Target, the transcription elongation factor GreA/GreB C-terminal domain-containing protein from Asticcacaulis: MTAQKTRLPAIQIGDDDFRALEALTGSVAGPLAAAAEQLLTELERAHRKSQAKIPATVVAMGDRITFDRNGAETTGTLVLPHEADINAGRLSVLTPVGAALIGLSIGQSIAYRTPGGVSHTLTVRAIERPPLEWP

Starting minibinder: GEEEARREFREALREMGLSEEEAREVAREAEREIRRALRDSPFARRLLAEDEGPYIVLTAALVRIRGGRLPEEGGEKVHEAFKRWVEELMRQ

Every structure and binding outcome below was predicted by computation, and none was measured.

## Variant 1

With Glu50→Leu and Thr59→Ile engineered into the binder, the target was predicted to find it a looser partner. Glu50, in a binder loop, had formed a salt bridge with target Arg69; leucine touched that arginine but could not pair with its charge, a plausible cost. Ile59, in helix 4, simply kept threonine's contact with target Leu32. The starting design remained the parent.

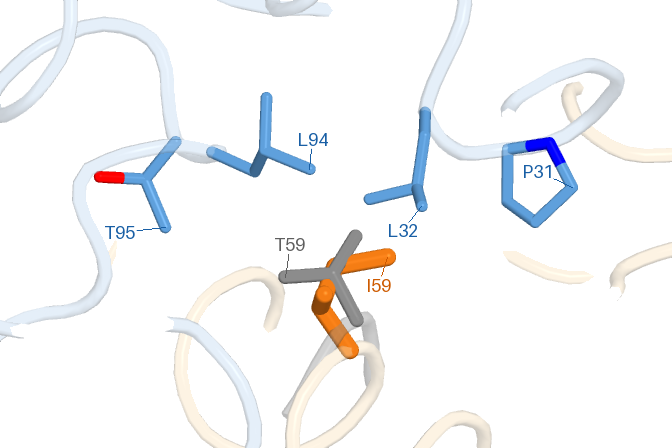
Thr59→Ile near target Leu32, Leu94 and Thr95, with the old side chain gray, the new one orange and target residues blue. Dashes in these pictures mark polar contacts in a single prediction; the discussion ignores those that don't recur across predictions.

## Variant 2

With Ala37→Pro and His79→Lys, the modelled binder gripped the target worse. Proline, which lacks an amide hydrogen, gave up Ala37's backbone hydrogen bond to target Asn87, and Glu33, also in helix 2, lost its bonds to target Ile86 and Asn87. In helix 5, Lys79 lost histidine's contact with target Pro115. Either substitution could have been responsible, and neither was kept.

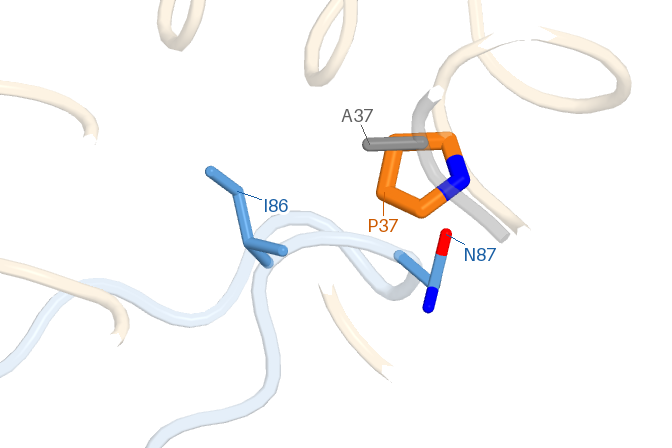
Ala37→Pro beside target Ile86 and Asn87.

## Variant 3

Bearing Glu52→Ile and Thr59→Asn, the binder was predicted to bind less strongly, and could not be placed reliably on the target. In the parent, Glu52 of helix 4 paired with target Arg69 and hydrogen-bonded to target Tyr112 and the Val97 backbone. An isoleucine side chain can do none of this, though Asn59 may also have hurt. The parent stayed.

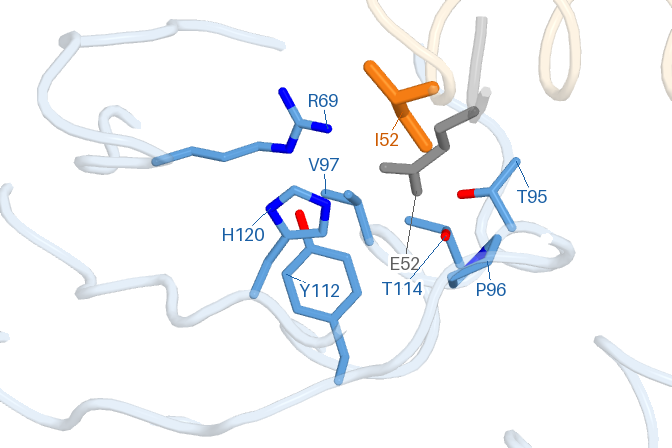
Glu52→Ile among target Arg69, Val97, Tyr112 and Thr114.

## Variant 4

Glu50→Val and Glu52→Asp made for a looser predicted partner and were dropped. Val50 lost the salt bridge to target Arg69. Asp52 kept its own, along with the bond to target Tyr112, but no longer reached the target's Val97 backbone or Thr114. Aspartate is one carbon shorter than glutamate, so reach may have mattered as well as charge.

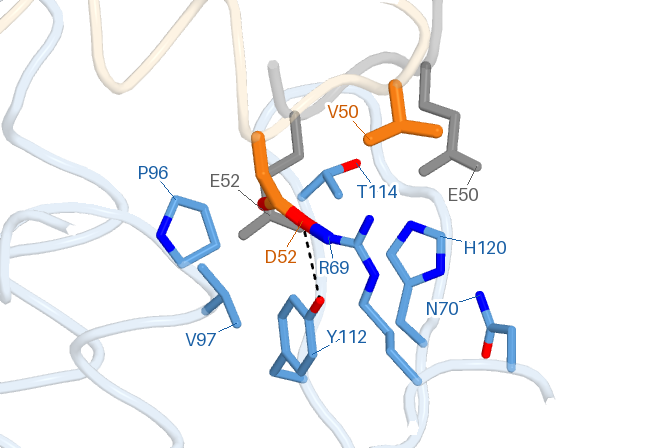
Glu52→Asp and Glu50→Val near target Arg69, Val97 and Tyr112.

## Variant 5

With Leu47→Tyr and Val57→Leu, the predicted grip was about the same. Tyr47, in helix 3, settled against target Ile86, while Leu57 only grazed it and binder Glu33 and Leu48 lost contact with it. The variant seemed to trade one way of covering this hydrophobic side chain for another, and the parent was retained.

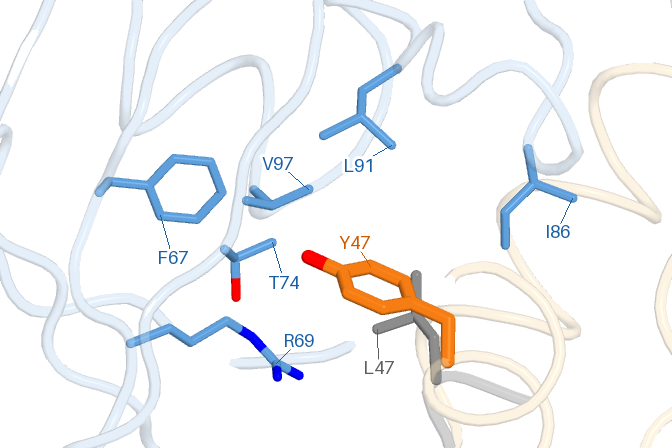
Leu47→Tyr near target Arg69, Ile86 and Leu91.

## Variant 6

Bearing Phe43→Tyr and Glu50→His, the binder was expected to bind less strongly. Tyr43, in helix 3, only brushed target Thr74, where phenylalanine had rested. His50 made no lasting contact, and binder Glu52 slipped from target Val97. This was another setback involving Glu50's salt bridge, again alongside a second substitution. The parent was unchanged.

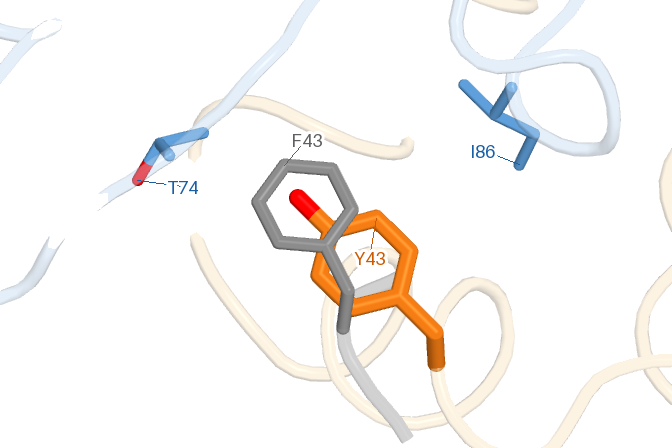
Phe43→Tyr near target Thr74 and Ile86.

## Variant 7

Given Ala60→Tyr and Val63→Tyr, both in helix 4, the target found an essentially unchanged partner in the prediction. Tyr60 leaned on target Ala84, and Tyr63 reached target Leu24 while giving up Leu32. Binder Glu33 and Leu48 meanwhile came away from target Ile86, perhaps cancelling any gain. The pair was not adopted.

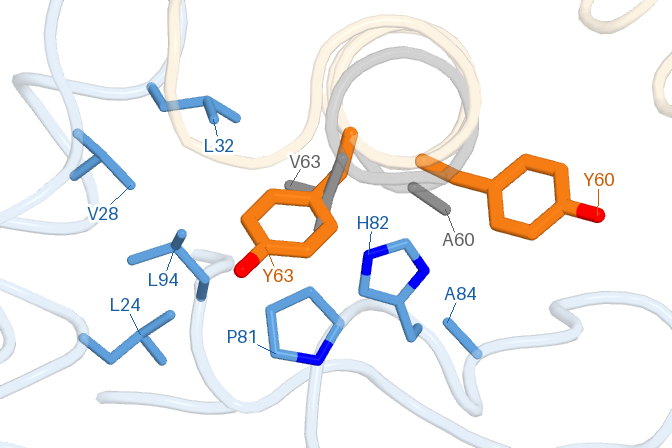
Val63→Tyr and Ala60→Tyr near target Leu24, Pro81, His82 and Ala84.

## Variant 8

With Ile56→Met and Val63→Tyr, the modelled binder gripped better, and this variant became the parent. Met56, in helix 4, kept isoleucine's contacts with target Ile86 and Thr95 and added Leu91. Where valine had met target Leu32, Pro81 and His82, Tyr63 spanned Leu24, Val28, Pro81 and Leu94. Both longer side chains probably covered more hydrophobic surface, though their contributions could not be separated.

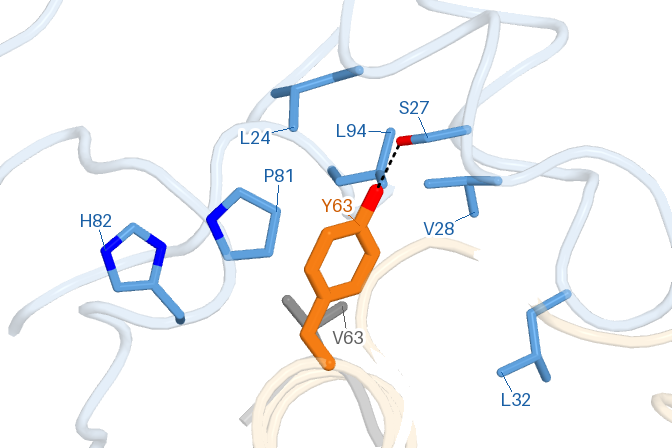
Val63→Tyr among target Leu24, Val28, Pro81 and Leu94.

## Variant 9

Bearing Ala60→Pro and Tyr63→Leu, the binder had weaker predicted binding than its new parent, which stayed. Pro60 made closer contact with target Ala84, but Leu63 kept only target Val28 and Pro81, losing Leu24 and Leu94. Leucine was apparently hydrophobic enough for this patch but too small to span it.

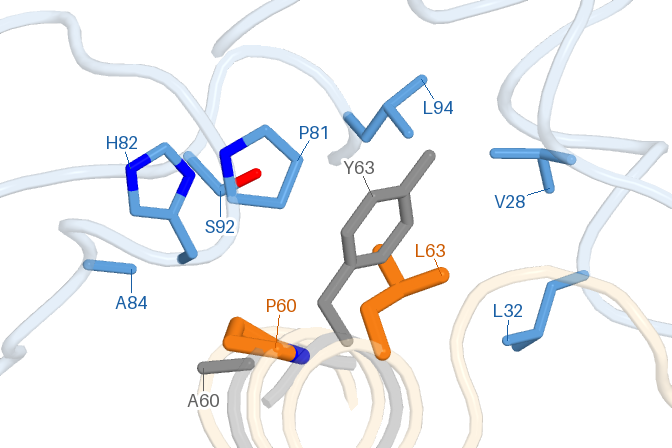
Tyr63→Leu and Ala60→Pro near target Val28, Pro81, Ala84 and Leu94.

## Variant 10

Once Arg36→Glu and Phe43→Glu were introduced, the target was predicted to find the binder a tighter partner, and both were carried forward. Glu36, in helix 2, still touched target Asn87 but lost arginine's salt bridge to Asp85, and Glu43 left target Thr74. Those losses did not explain the gain, although binder Glu52 recovered contacts with target Tyr112 and Thr114.

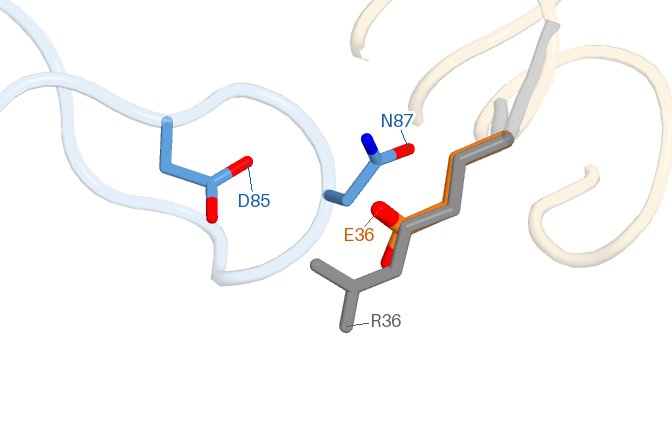
Arg36→Glu beside target Asp85 and Asn87.

## Variant 11

With Gly68→Ala and Glu73→Asp, the computed grip was about the same, so the parent stood. Both lay in the binder loop after helix 4. Ala68 just skimmed target Ser27 and Val28, and Asp73 lost a faint contact with target Pro31. Such small changes at the rim probably had little to gain or lose.

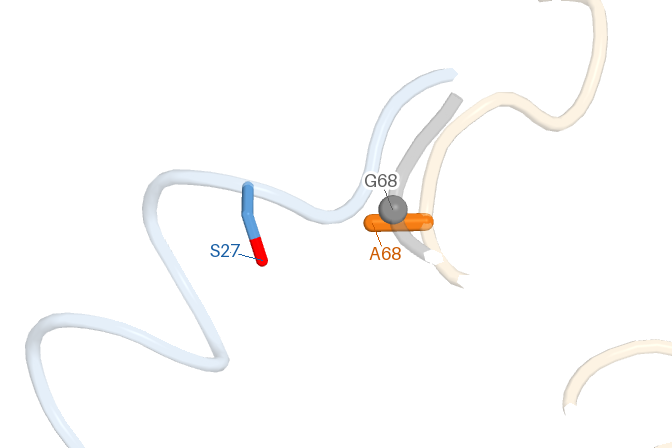
Gly68→Ala beside target Ser27.

## Variant 12

Bearing Thr59→Met and Ala60→Pro, the binder was predicted to bind more strongly and became the parent. Thr59 had by then made only glancing contacts, whereas the long, flexible Met59 lay against target Leu32, Thr95, Pro96 and Pro115, plausibly filling a largely nonpolar gap. Pro60 met target Ala84 and Ser92. Its appearance in variant 9 showed how a substitution can fare differently in different company.

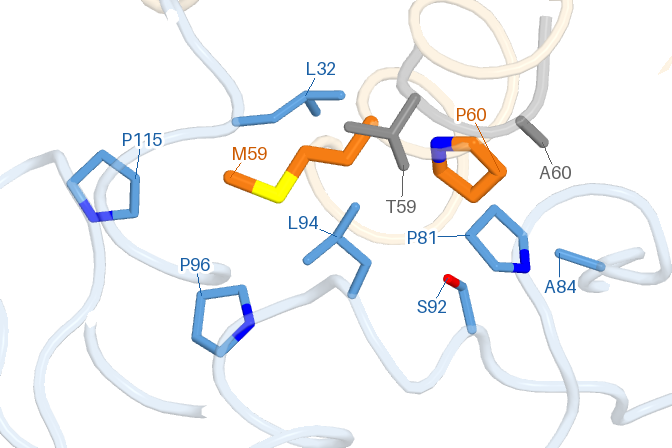
Thr59→Met and Ala60→Pro near target Leu32, Ala84, Ser92, Pro96 and Pro115.

## Variant 13

Leu47→Ala and Tyr55→Lys gave a far looser predicted partner, with no dependable bound arrangement. In the parent, Leu47 touched target Ile86, while Tyr55 of helix 4 rested against target Thr114 and Pro115 and hydrogen-bonded to the Gly116 backbone. Shrinking one and swapping the other's ring for a charged chain probably weakened two sites together. Both were discarded.

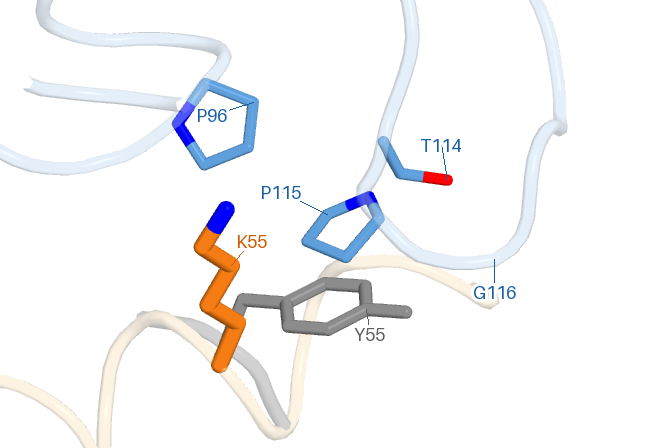
Tyr55→Lys, overlaid on the parent's pose, near target Thr114, Pro115 and Gly116.

## Variant 14

With Glu52→Tyr and Tyr63→Val, the modelled binder gripped far worse. Tyr52 lay against target Pro96 and Val97 but made none of glutamate's polar bonds. Val63 touched only target His82, abandoning Leu24, Leu32, Pro81 and Leu94. A ring gained at one site evidently did not offset these losses, and the parent was kept.

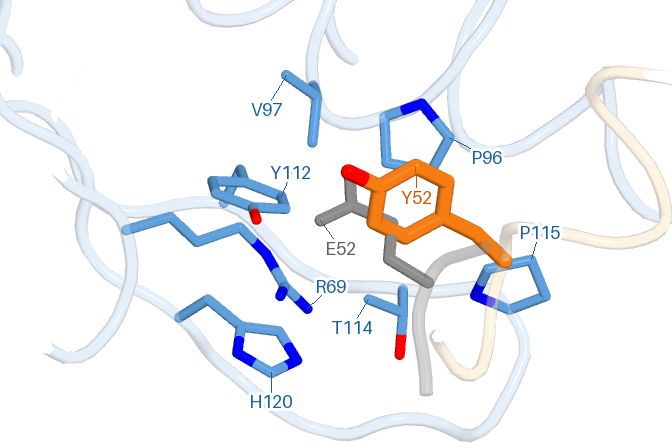
Glu52→Tyr near target Arg69, Pro96, Val97 and Tyr112.

## Variant 15

Bearing Glu52→Lys and Tyr55→Phe, the binder was expected to bind far less strongly, and its position on the target became uncertain. Lysine would bring a positive charge toward target Arg69, while phenylalanine lacks the hydroxyl available for bonding to the target's Gly116 backbone. The charge reversal seemed the harsher change, but it was not tested alone. The parent remained.

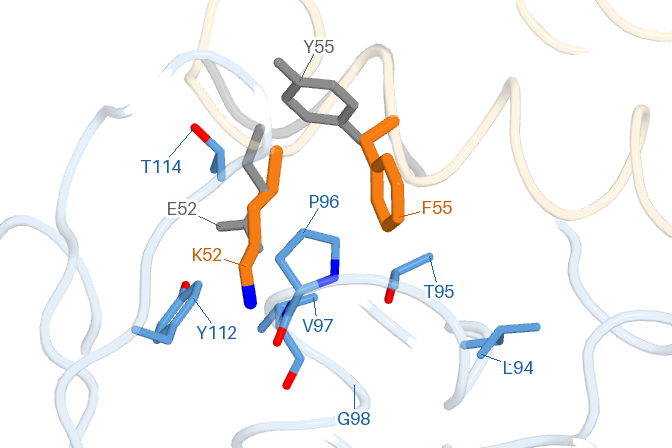
Glu52→Lys and Tyr55→Phe, overlaid on the parent's pose, near target Pro96, Val97, Tyr112 and Thr114.

## Variant 16

With Ala44→Leu and Tyr55→Arg built in, the target was predicted to find a looser partner, and neither was retained. Leu44, in helix 3, added target Asn87 to its Ile86 contact, but binder Leu48 lost Ile86, possibly through crowding. Of tyrosine's target contacts, Arg55 kept only Pro115, suggesting that a flexible cation replaced the ring poorly.

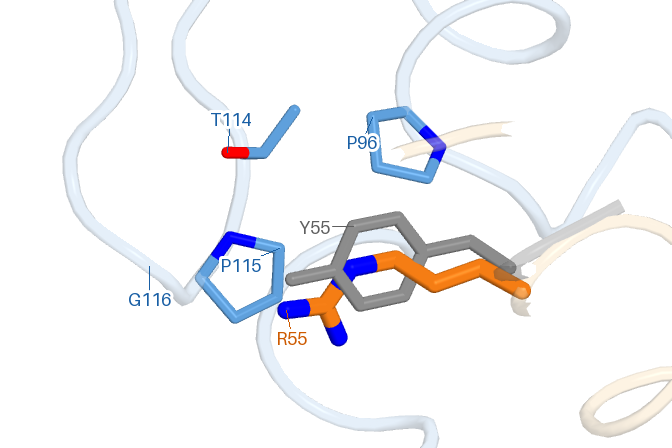
Tyr55→Arg near target Thr114, Pro115 and Gly116.

## Variant 17

With Pro54→Lys and Gly74→Ala, the predicted grip improved, and this became the parent. Neither position, in helix 4 and a loop respectively, held a lasting target contact before or after. Binder Tyr55 gained target Pro96 and Met56 reached target Leu91, while Glu52 lay against target Arg69 without its salt bridge. Any benefit was probably indirect, perhaps through a steadier binder backbone.

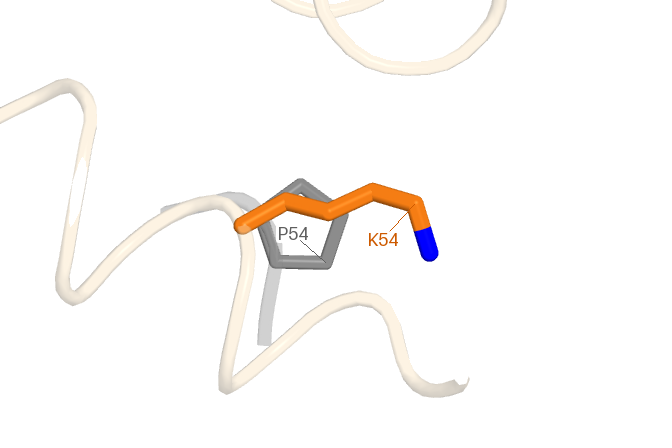
Pro54→Lys, with no target residue close enough to be drawn.

## Variant 18

Bearing Glu33→Gln and Gly75→Glu, the binder had weaker computed binding, so the parent stayed. Gln33 removed a negative charge near target Asp85 and kept both hydrogen bonds, but no longer nestled against target Ile86. Glu75, in helix 5, placed a charge against nonpolar target Pro31. Either drawback might have outweighed the relief of repulsion.

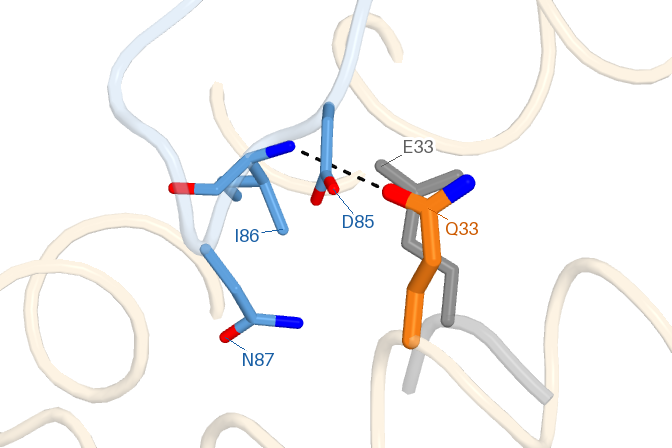
Glu33→Gln beside target Asp85, Ile86 and Asn87.

## Variant 19

Met59→Gln and Tyr63→Leu left the target with a far looser predicted partner and were not kept. Gln59 hydrogen-bonded to target Ser92 and the Leu94 backbone but gave up Thr95, Pro96 and Pro115. Leu63 retained only target Pro81. The new hydrogen bonds apparently could not repay so much lost hydrophobic contact.

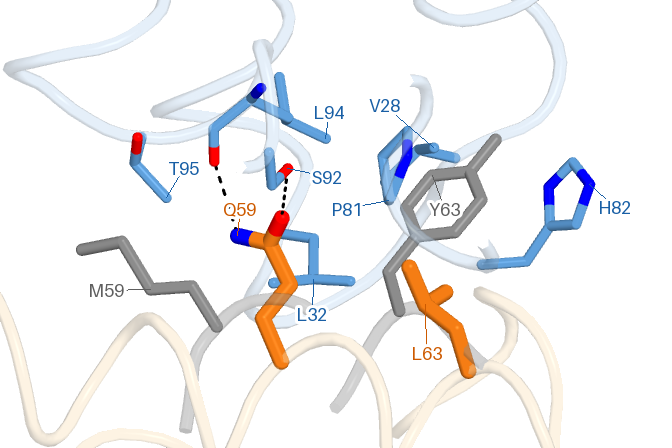
Met59→Gln and Tyr63→Leu near target Leu32, Pro81, Ser92 and Leu94.

## What the predictions favored

The best design was variant 17, predicted to bind far better than the start, with a confidently modelled interface. It carried Arg36→Glu, Phe43→Glu, Pro54→Lys, Ile56→Met, Thr59→Met, Ala60→Pro, Val63→Tyr and Gly74→Ala.

Final sequence: GEEEARREFREALREMGLSEEEAREVAREAEREIREALRDSPEARRLLAEDEGKYMVLMPALYRIRGGRLPEEAGEKVHEAFKRWVEELMRQ

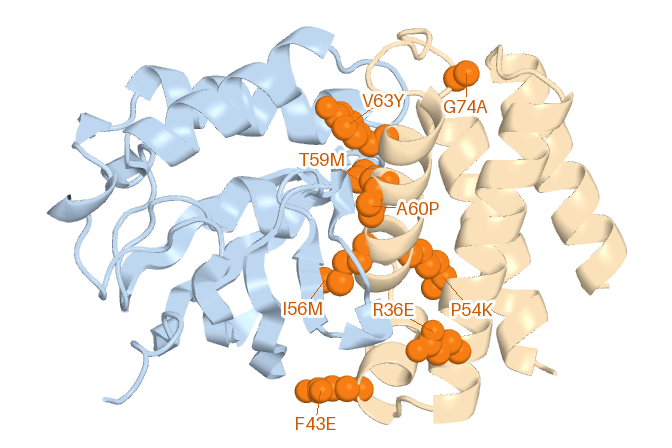
The final complex, with the target pale blue, the binder pale orange and side chains that differ from the start as orange spheres.

Substitutions always came in pairs, so single-position preferences remain inferences. The predictions favored large, mostly hydrophobic side chains along binder helix 4: Tyr55 against target Pro96, Thr114 and Pro115; Met56 against Ile86 and Leu91; Met59 between Leu32 and Pro115; and Tyr63 across Leu24, Leu32, Pro81 and Leu94. Compact Pro60 suited the space by target Ala84. Nonpolar binder residues 44, 47, 48 and 57 surrounded target Ile86, while Glu33 and Ala37 supplied backbone hydrogen bonds to Asn87.

Near target Arg69, the predictions favored glutamate at binder positions 50 and 52. Every variant replacing either fared worse, although only Glu50 kept its salt bridge in the final model. They also argued against a positive charge at 52 or 55, a polar amide at 59, shrinking Tyr63, and proline at 37.